User: How does this antibody Fv sit on its target, the protein with UniProt accession Q9VR94?

Target: GVTEEQMWSAGKLMRDVCLPKYPKVSVEVADNIRNGDIPNSKDTNCYINCILEMMQAIKKGKFQLESTLKQMDIMLPDSYKDEYRKGINLCKDSTVGLKNAPNCDPAHALLSCLKNNIKVFVFP

Starting design: VH: QVQLQESGPGLVKPSETLSLTCTVSGFSISDYYVHWVRQAPGKGLEWLGVIYYSGSTRYNTPFTSRLTISVDTSKNQFSLKLSSVTAADTAVYYCARELWYSFDYWGQGTLVTVSS VL: EIVLTQSPDFQSVTPKEKVTITCRASQSIGSYIHWYQQKPDQSPKLLIKYASKSFSGIPSRFSGSGSGTDFTLTINSLEAEDAATYYCQQSYSRPYTFGQGTKLEIK

In silico complex, binder last:
């Protein structure tokens, strides 16, 4: 299965694409988001949206449940999968009714829901 | 295979600058966060600081004025400089790789003695 | 900064007995605690990540539990090779900090 080194490398690739697009989001802010400290600002929300789009979890502000479940099977070590599947399913409606432009509100809502429903919360 | 190895002088005079190098193999230092941690004789572990793959650094509060961590990616090396040392800086110095928030690989450590 | 307080500082235990080491954080840190073993004259070795996940190759007698502020490392049926100092470390925020250590001796 996927090793923790492979998971780190995949996450770094996504961060290397997304973080430079949002210069107000520092490495430490991105790491805080990874630890589940998820601020609600345009820059941080849209950084999160960039990551979630690369993971095929969100498309034009709409949560892609089946794609997300498929990507998690590919990208996570086996020991993480059951917890993540449960959390992902609990969050299937988290983006319903939210407007994506200009503040990337669905990304914030989705990640906040996942943080509340996943014990060992890791994010790119 | 992943390895980290500290090198540098084992003896430093008070008020001078302690300078150490960590040479890594089996991974690129530009792909991971790398840290310095020290341990005074008979004491616990003390986190000194980190260099991120962006080149930015974060230092533990007591060391912000004296500590510099830098990287030479072409040599797969990173370094520590600690200025104005005293006997309190005598310790074994470790370099370590962070993977997903914990230190999965450590160097063997190098003892630096500050003689007064 | 987040202070980690381990208990006990020192414990002498009989082989094959169960040992419990605690680590208390000065604020809630979720599950972002990690445990290391350091044998004399050696570098620390990672044992447990995220409070409860064993690192690769670690004997099953080592386990961890807890969340929030109170964390426990448990060693079921100690072996002579387990004589070492054990440290908890938080990664919730920088600066990363370690507990003061717990030294175990086997009688």
């Amino acid at each position: 299965g996927v090793t923790e080194e492979q998971m780190w490398s995949a996450g770094k690739l996504m961060r290397d694409v997304c973080l430079p697009k949002y210069p107000k989001v520092s490495v430490e802010v991105a790491d805080n988001i990874r630890n589940g400290d998820i601020p609600n600002s345009k820059d941080t929300n849209c950084y999160i949206n960039c990551i979630l789009e690369m993971m095929q979890a969100i498309k034009k502000g709409k949560f892609q449940l089946e794609s997300t479940l498929k990507q998690m099977d590919i990208m996570l070590p086996d020991s993480y999968k059951d917890e993540y599947r449960k959390g992902i399913n609990l969050c299937k409606d988290s983006t319903v009714g939210l407007k994506n432009a200009p503040n990337c509100d669905p990304a914030h809502a989705l990640l906040s829901c996942l943080k509340n429903n996943i014990k060992v919360f890791v994010f790119p | 295979q992943v390895q980290l190895q500290e090198s540098g002088p084992g003896l430093v005079k008070p008020s001078e600058t302690l300078s150490l190098t960590c040479t890594v193999s089996g991974f690129s230092i530009s792909d991971y966060y790398v840290h310095w941690v020290r341990q005074a004789p008979g004491k616990g572990l003390e986190w000194l600081g980190v260099i991120y793959y962006s080149g930015s650094t974060r230092y533990n509060t007591p060391f912000t004025s004296r500590l510099t961590i830098s990287v030479d990616t072409s040599k797969n090396q990173f370094s520590l400089k600690l200025s104005s040392v005293t006997a309190a800086d005598t310790a074994v110095y470790y370099c370590a790789r962070e993977l997903w928030y914990s230190f999965d690989y450590w160097g063997q450590g190098t003892l630096v003695t500050v003689s007064s | 900064e987040i202070v980690l307080t381990q208990s006990p500082d020192f414990q002498s235990v009989t082989p094959k007995e169960k040992v419990t080491i605690t680590c208390r954080a000065s604020q809630s840190i979720g599950s972002y605690i990690h445990w290391y073993q350091q044998k004399p004259d050696q570098s620390p070795k990672l044992l447990i990540k995220y409070a409860s996940k064993s690192f690769s190759g670690i004997p099953s007698r080592f386990s961890g539990s807890g969340s929030g502020t109170d964390f426990t490392l448990t060693i079921n049926s100690l072996e002579a090779e387990d004589a070492a100092t054990y440290y908890c470390q938080q990664s919730y925020s920088r600066p990363y900090t370690f507990g003061q250590g717990t030294k175990l001796e086997i009688k």

Model: All structures and binding effects here are inferred by computation, not observed. Numbering is sequential along each chain; binder residues are marked VH or VL, and the rest are the target's.

VH Tyr32, Tyr33, Leu99 and Trp100 gather around target Trp8. Salt bridges surround this core, including VH Arg97 to Glu5, VH Arg58 to Glu28 and VL Lys49 to Glu4, while the third VL loop meets target Asn35. This design is the first template, meaning the best so far, against which each mutant is judged.

User: What happens with VH S30Q/L99R?

Model: VH Ser30 grazes Lys12, and VH Leu99 rests against Glu4, Glu5 and Trp8. The mutant is far inferior by the score and cannot be placed reliably. Despite the nearby acids, arginine may be a poor substitute for leucine's nonpolar packing, though neither mutation is tested alone.

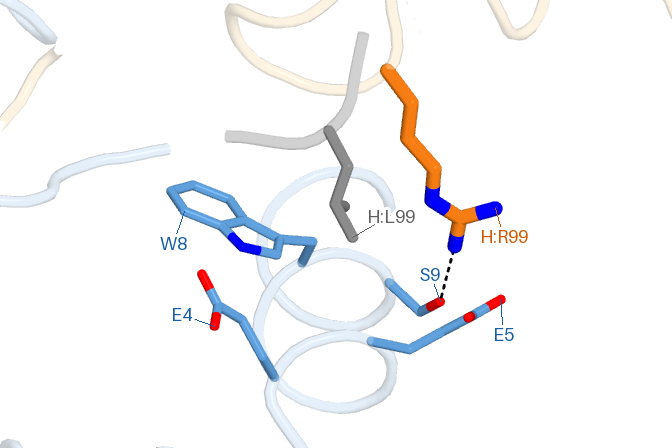
VH L99R is shown with the old side chain gray, the new one orange, and target Glu4, Glu5, Trp8 and Ser9 blue. Here and below, any dashes link polar atoms that lie close in one sampled model; the text goes by what most predictions agree on, which may be fewer bonds.

User: What about VH Y53W with VL Y92S?

Model: VH Tyr53 lies against Lys12, and the VL Tyr92 backbone hydrogen-bonds to Asn35. The score is about level, so the template stays. VH Trp53 reaches Trp8 and Arg15 as well, but VL Ser92 only brushes Asn35, so gains and losses may cancel.

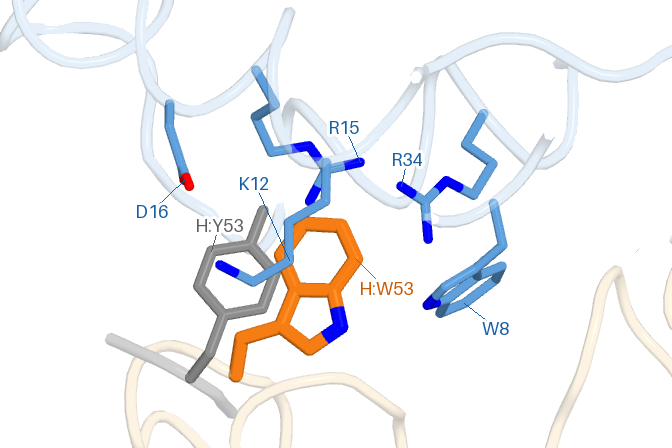
VH Y53W appears with target Trp8, Lys12 and Arg15.

User: And VH Y52W with VL Y92S?

Model: VH Tyr52 contacts Val27 and hydrogen-bonds to Glu28, while VL Tyr92 has its bond to Asn35. This pair is superior by the score and becomes the template. VH Trp52 keeps only Val27, and the Asn35 bond goes again, but VH Tyr101 gains contact with Val122. A small shift in seating may explain the benefit.

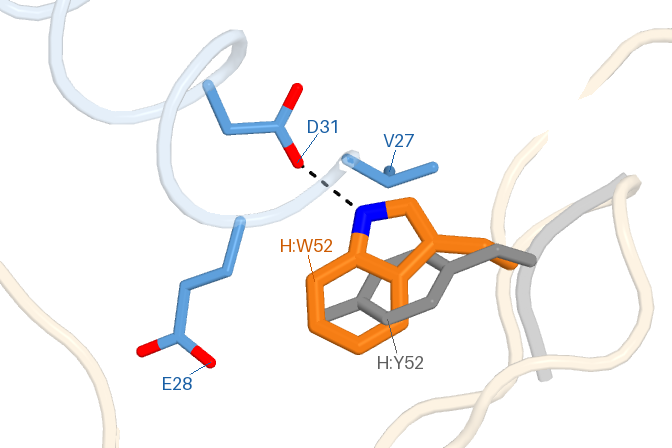
VH Y52W is drawn with target Val27, Glu28 and Asp31.

User: How does VH Y53W/S54Q/Y105H fare?

Model: VH Tyr53 leans on Lys12, VH Ser54 skims Val27, and VH Tyr105 has no lasting contact. The score hardly moves, and the template stands. VH Trp53 only grazes Lys12 and Asp16, and the other two find no steady partner, so the extra bulk seems to add little.

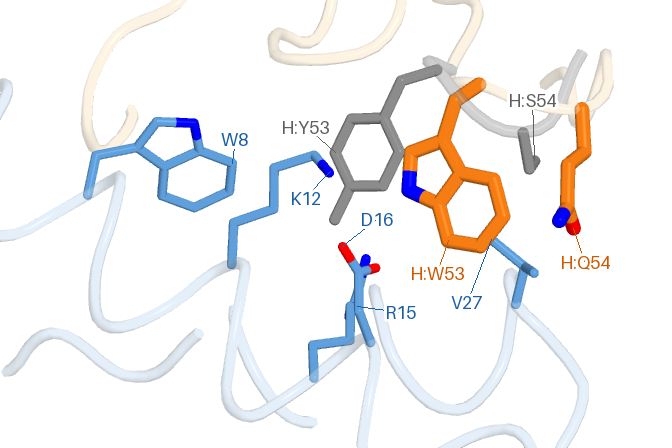
VH Y53W/S54Q is shown with target Lys12, Asp16 and Val27.

User: What does VL F55Q do?

Model: VL Phe55 makes no steady target contact. Slightly superior by the score, the mutant is carried forward. VL Gln55 just reaches Glu4, and a polar amide may suit that acidic neighbor better than a phenyl ring.

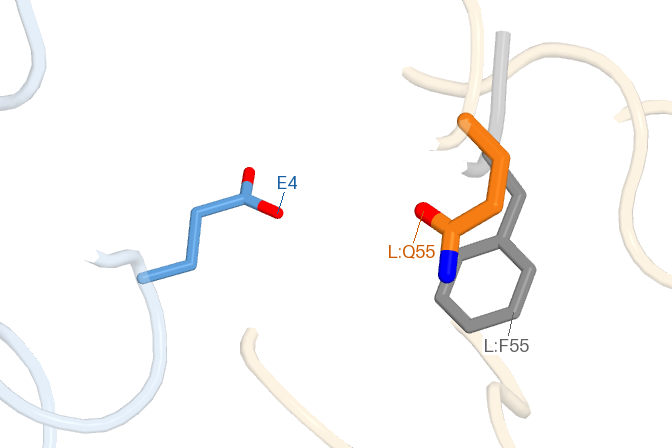
VL F55Q appears beside target Glu4.

User: What about VH W52Y with VL Q55F/R94Y?

Model: In this template VH Trp52 has no steady partner, VL Gln55 brushes Glu4, and VL Arg94 lies against target Asp31. The result is roughly a tie, so nothing is kept. VH Tyr52 now meets Trp8, but VL Tyr94 only skims target Asp31, Asn32, Arg34 and Asn35, perhaps too loosely to matter.

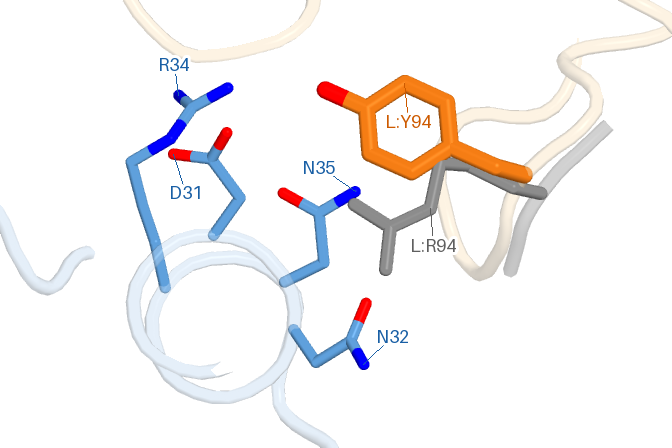
VL R94Y is drawn with target Asp31, Asn32, Arg34 and Asn35.

User: And VH W52Y with VL Q55F/S93R/R94W?

Model: The old contacts are the same, and VL Ser93 has no steady one. By the score this mutant is superior, making it the template. VH Tyr52 meets Trp8, VL Trp94 settles against Asn35, and VL Phe55 and Arg93 stay unengaged. VH Arg58 gains hydrogen bonds to Asn32 and the Glu28 backbone. Comparison with the previous mutant points to VL S93R/R94W, with the broad indole ring the likelier contributor.

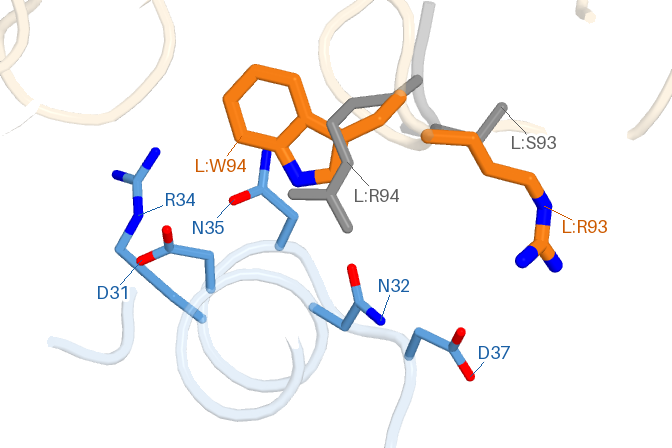
VL S93R/R94W is shown with target Asp31, Asn32, Arg34 and Asn35.

User: What comes of VH Y33K/Y53R/Y101N with VL K49N/W94L?

Model: VH Tyr33 hydrogen-bonds to target Arg15 and Asp31, VH Tyr53 to Asp16, and VH Tyr101 to the Arg34 and Phe123 backbones. VL Lys49 pairs with Glu4, and VL Trp94 contacts Asn35. The score rates the mutant far inferior, and no dependable pose emerges. Removing so many rings and a salt bridge together probably strips away too much interface.

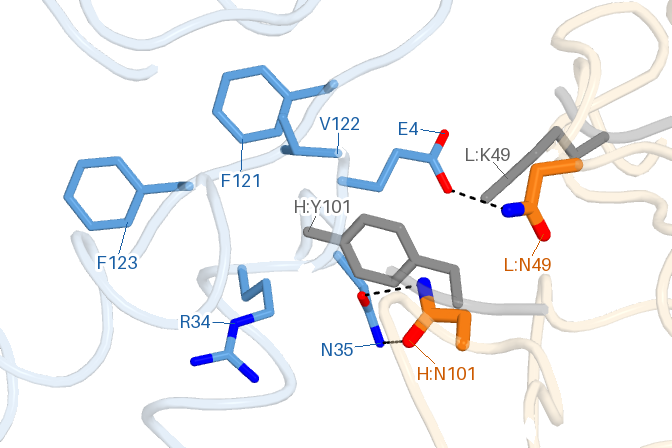
VH Y101N and VL K49N appear with target Glu4, Arg34, Asn35 and Phe123.

User: How about VH V50Y/Y101H with VL Y32N/F55Q/R93S?

Model: VH Tyr101 has those backbone bonds plus packing against Arg34, Asn35 and Val122, and VL Tyr32 bonds to the Phe121 backbone. The others lack steady contacts. The combination is superior by the score and takes over as template. VH Tyr50 adds a hydrogen bond to target Asp31, VH His101 keeps only the Arg34 bond, and VL Asn32 and Gln55 graze target Lys119 and Glu4, respectively. The new bond may outweigh the losses, but its effect is not isolated.

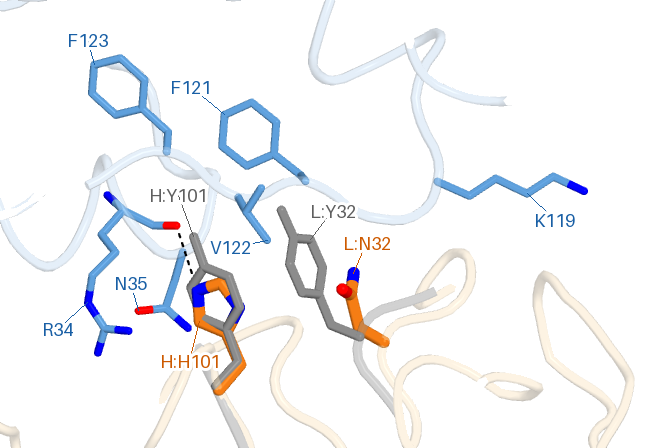
VH Y101H and VL Y32N are drawn with target Arg34, Lys119, Phe121 and Phe123.

User: What does VH Y33N/E98D do?

Model: VH Tyr33 sits against Trp8 and hydrogen-bonds to target Arg15, Asp31 and Arg34, while VH Glu98 forms a salt bridge with Arg34. This mutant proves far inferior by the score. VH Asn33 retains only Trp8, and VH Asp98 loses the bridge. Both side chains are probably too short to reach their polar partners.

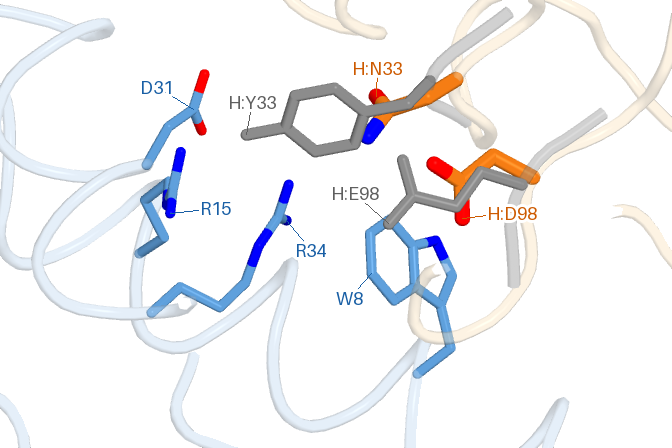
VH Y33N/E98D is shown with target Trp8, Arg15, Asp31 and Arg34.

User: And VH S28R/H101Y?

Model: VH Ser28 has no steady contact, and VH His101 bonds to the Arg34 backbone. The pair is slightly superior by the score and becomes the template. VH Tyr101 recovers its packing and its bond to the Phe123 backbone, the likelier cause since VH Arg28 finds no partner.

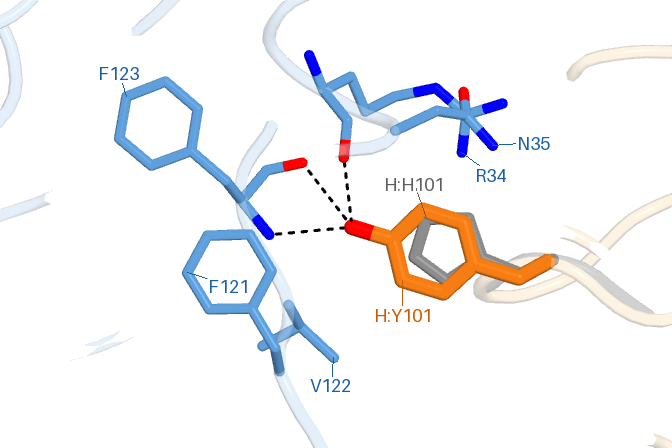
VH H101Y appears with target Arg34, Asn35, Val122 and Phe123.

User: What about VH R28S/S30D/D31Y?

Model: VH Arg28 is unengaged, VH Ser30 grazes Lys12, and VH Asp31 bonds to Trp8 through its backbone. The mutant is probably inferior by the score and is not kept. These positions make much the same contacts afterward, so they explain little. Losses elsewhere, including the bond from VH Tyr33 to Arg34, may matter more.

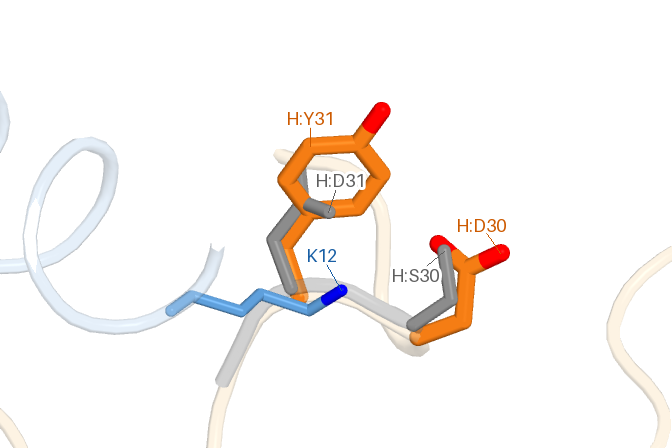
VH S30D/D31Y is drawn beside target Lys12.

User: How does VH R28S/S54Y compare?

Model: Neither old residue touches the target steadily. The score is essentially unchanged, and the template remains. Neither replacement makes a lasting contact, suggesting that both positions are peripheral.

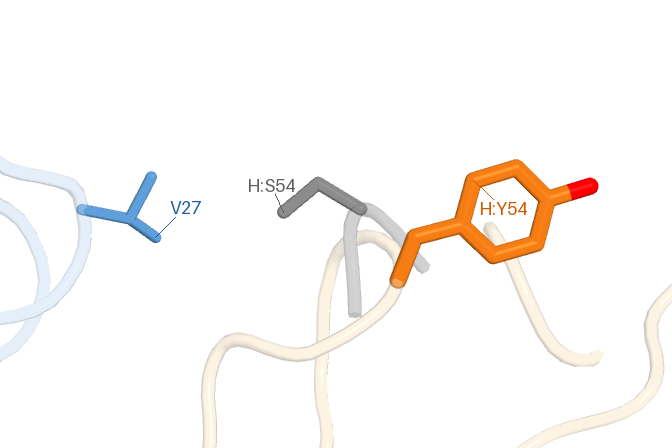
VH S54Y is shown with target Val27.

User: What happens with VH Y101F and VL S91H?

Model: VH Tyr101 links the Arg34 and Phe123 backbones, and the VL Ser91 backbone bonds to Asn35. By the score, this one is inferior. VL His91 keeps its bond, whereas VH Phe101 still lies against Arg34 and Asn35 but loses both hydrogen bonds and the Val122 contact. The missing hydroxyl is a plausible cause, though the VL mutation may contribute.

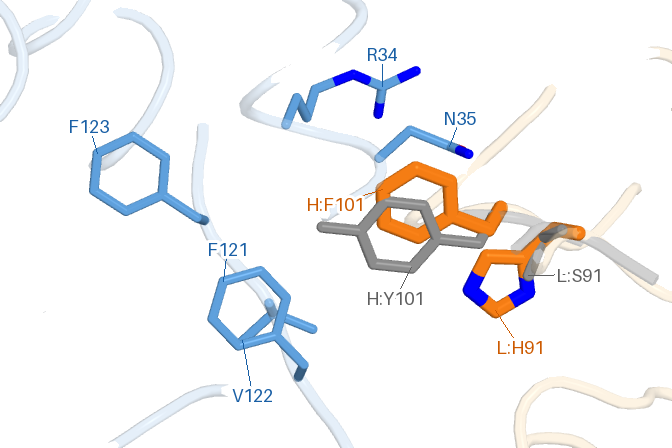
VH Y101F and VL S91H appear with target Arg34, Asn35, Val122 and Phe123.

User: Which design is best overall?

Model: It carries VH S28R/V50Y and VL Y32N/F55Q/Y92S/R94W. It is far superior to the start by the score, and its interface is predicted with confidence.

Final design: VH: QVQLQESGPGLVKPSETLSLTCTVSGFRISDYYVHWVRQAPGKGLEWLGYIYYSGSTRYNTPFTSRLTISVDTSKNQFSLKLSSVTAADTAVYYCARELWYSFDYWGQGTLVTVSS VL: EIVLTQSPDFQSVTPKEKVTITCRASQSIGSNIHWYQQKPDQSPKLLIKYASKSQSGIPSRFSGSGSGTDFTLTINSLEAEDAATYYCQQSSSWPYTFGQGTKLEIK

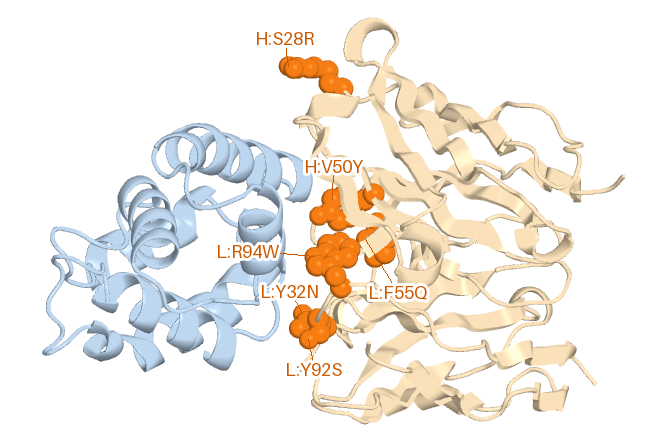
The whole final complex shows the target in pale blue and the binder in pale orange, with side chains that differ from the start as orange spheres.

User: What does this target want from a binder?

Model: The predictions favor aromatic and nonpolar packing around target Trp8, supplied by VH Tyr32, Tyr33, Tyr52, Leu99 and Trp100. They also favor tyrosines that hydrogen-bond: VH Tyr33 and Tyr50 at target Asp31, and VH Tyr101 between the Arg34 and Phe123 backbones. VL Trp94 appears to suit Asn35, and polar VL Gln55 is mildly preferred near Glu4. The best model matches charges too, pairing VH Glu98 with Arg34, VH Arg97 with Glu5, VH Arg58 with Glu28 and VL Lys49 with Glu4.

The predictions disfavor arginine at VH 99, shorter side chains at VH 33 and 98, and phenylalanine at VH 101, although each warning comes from combined mutations. Extra bulk at VH 53 and 54 brings no evident gain in predicted binding.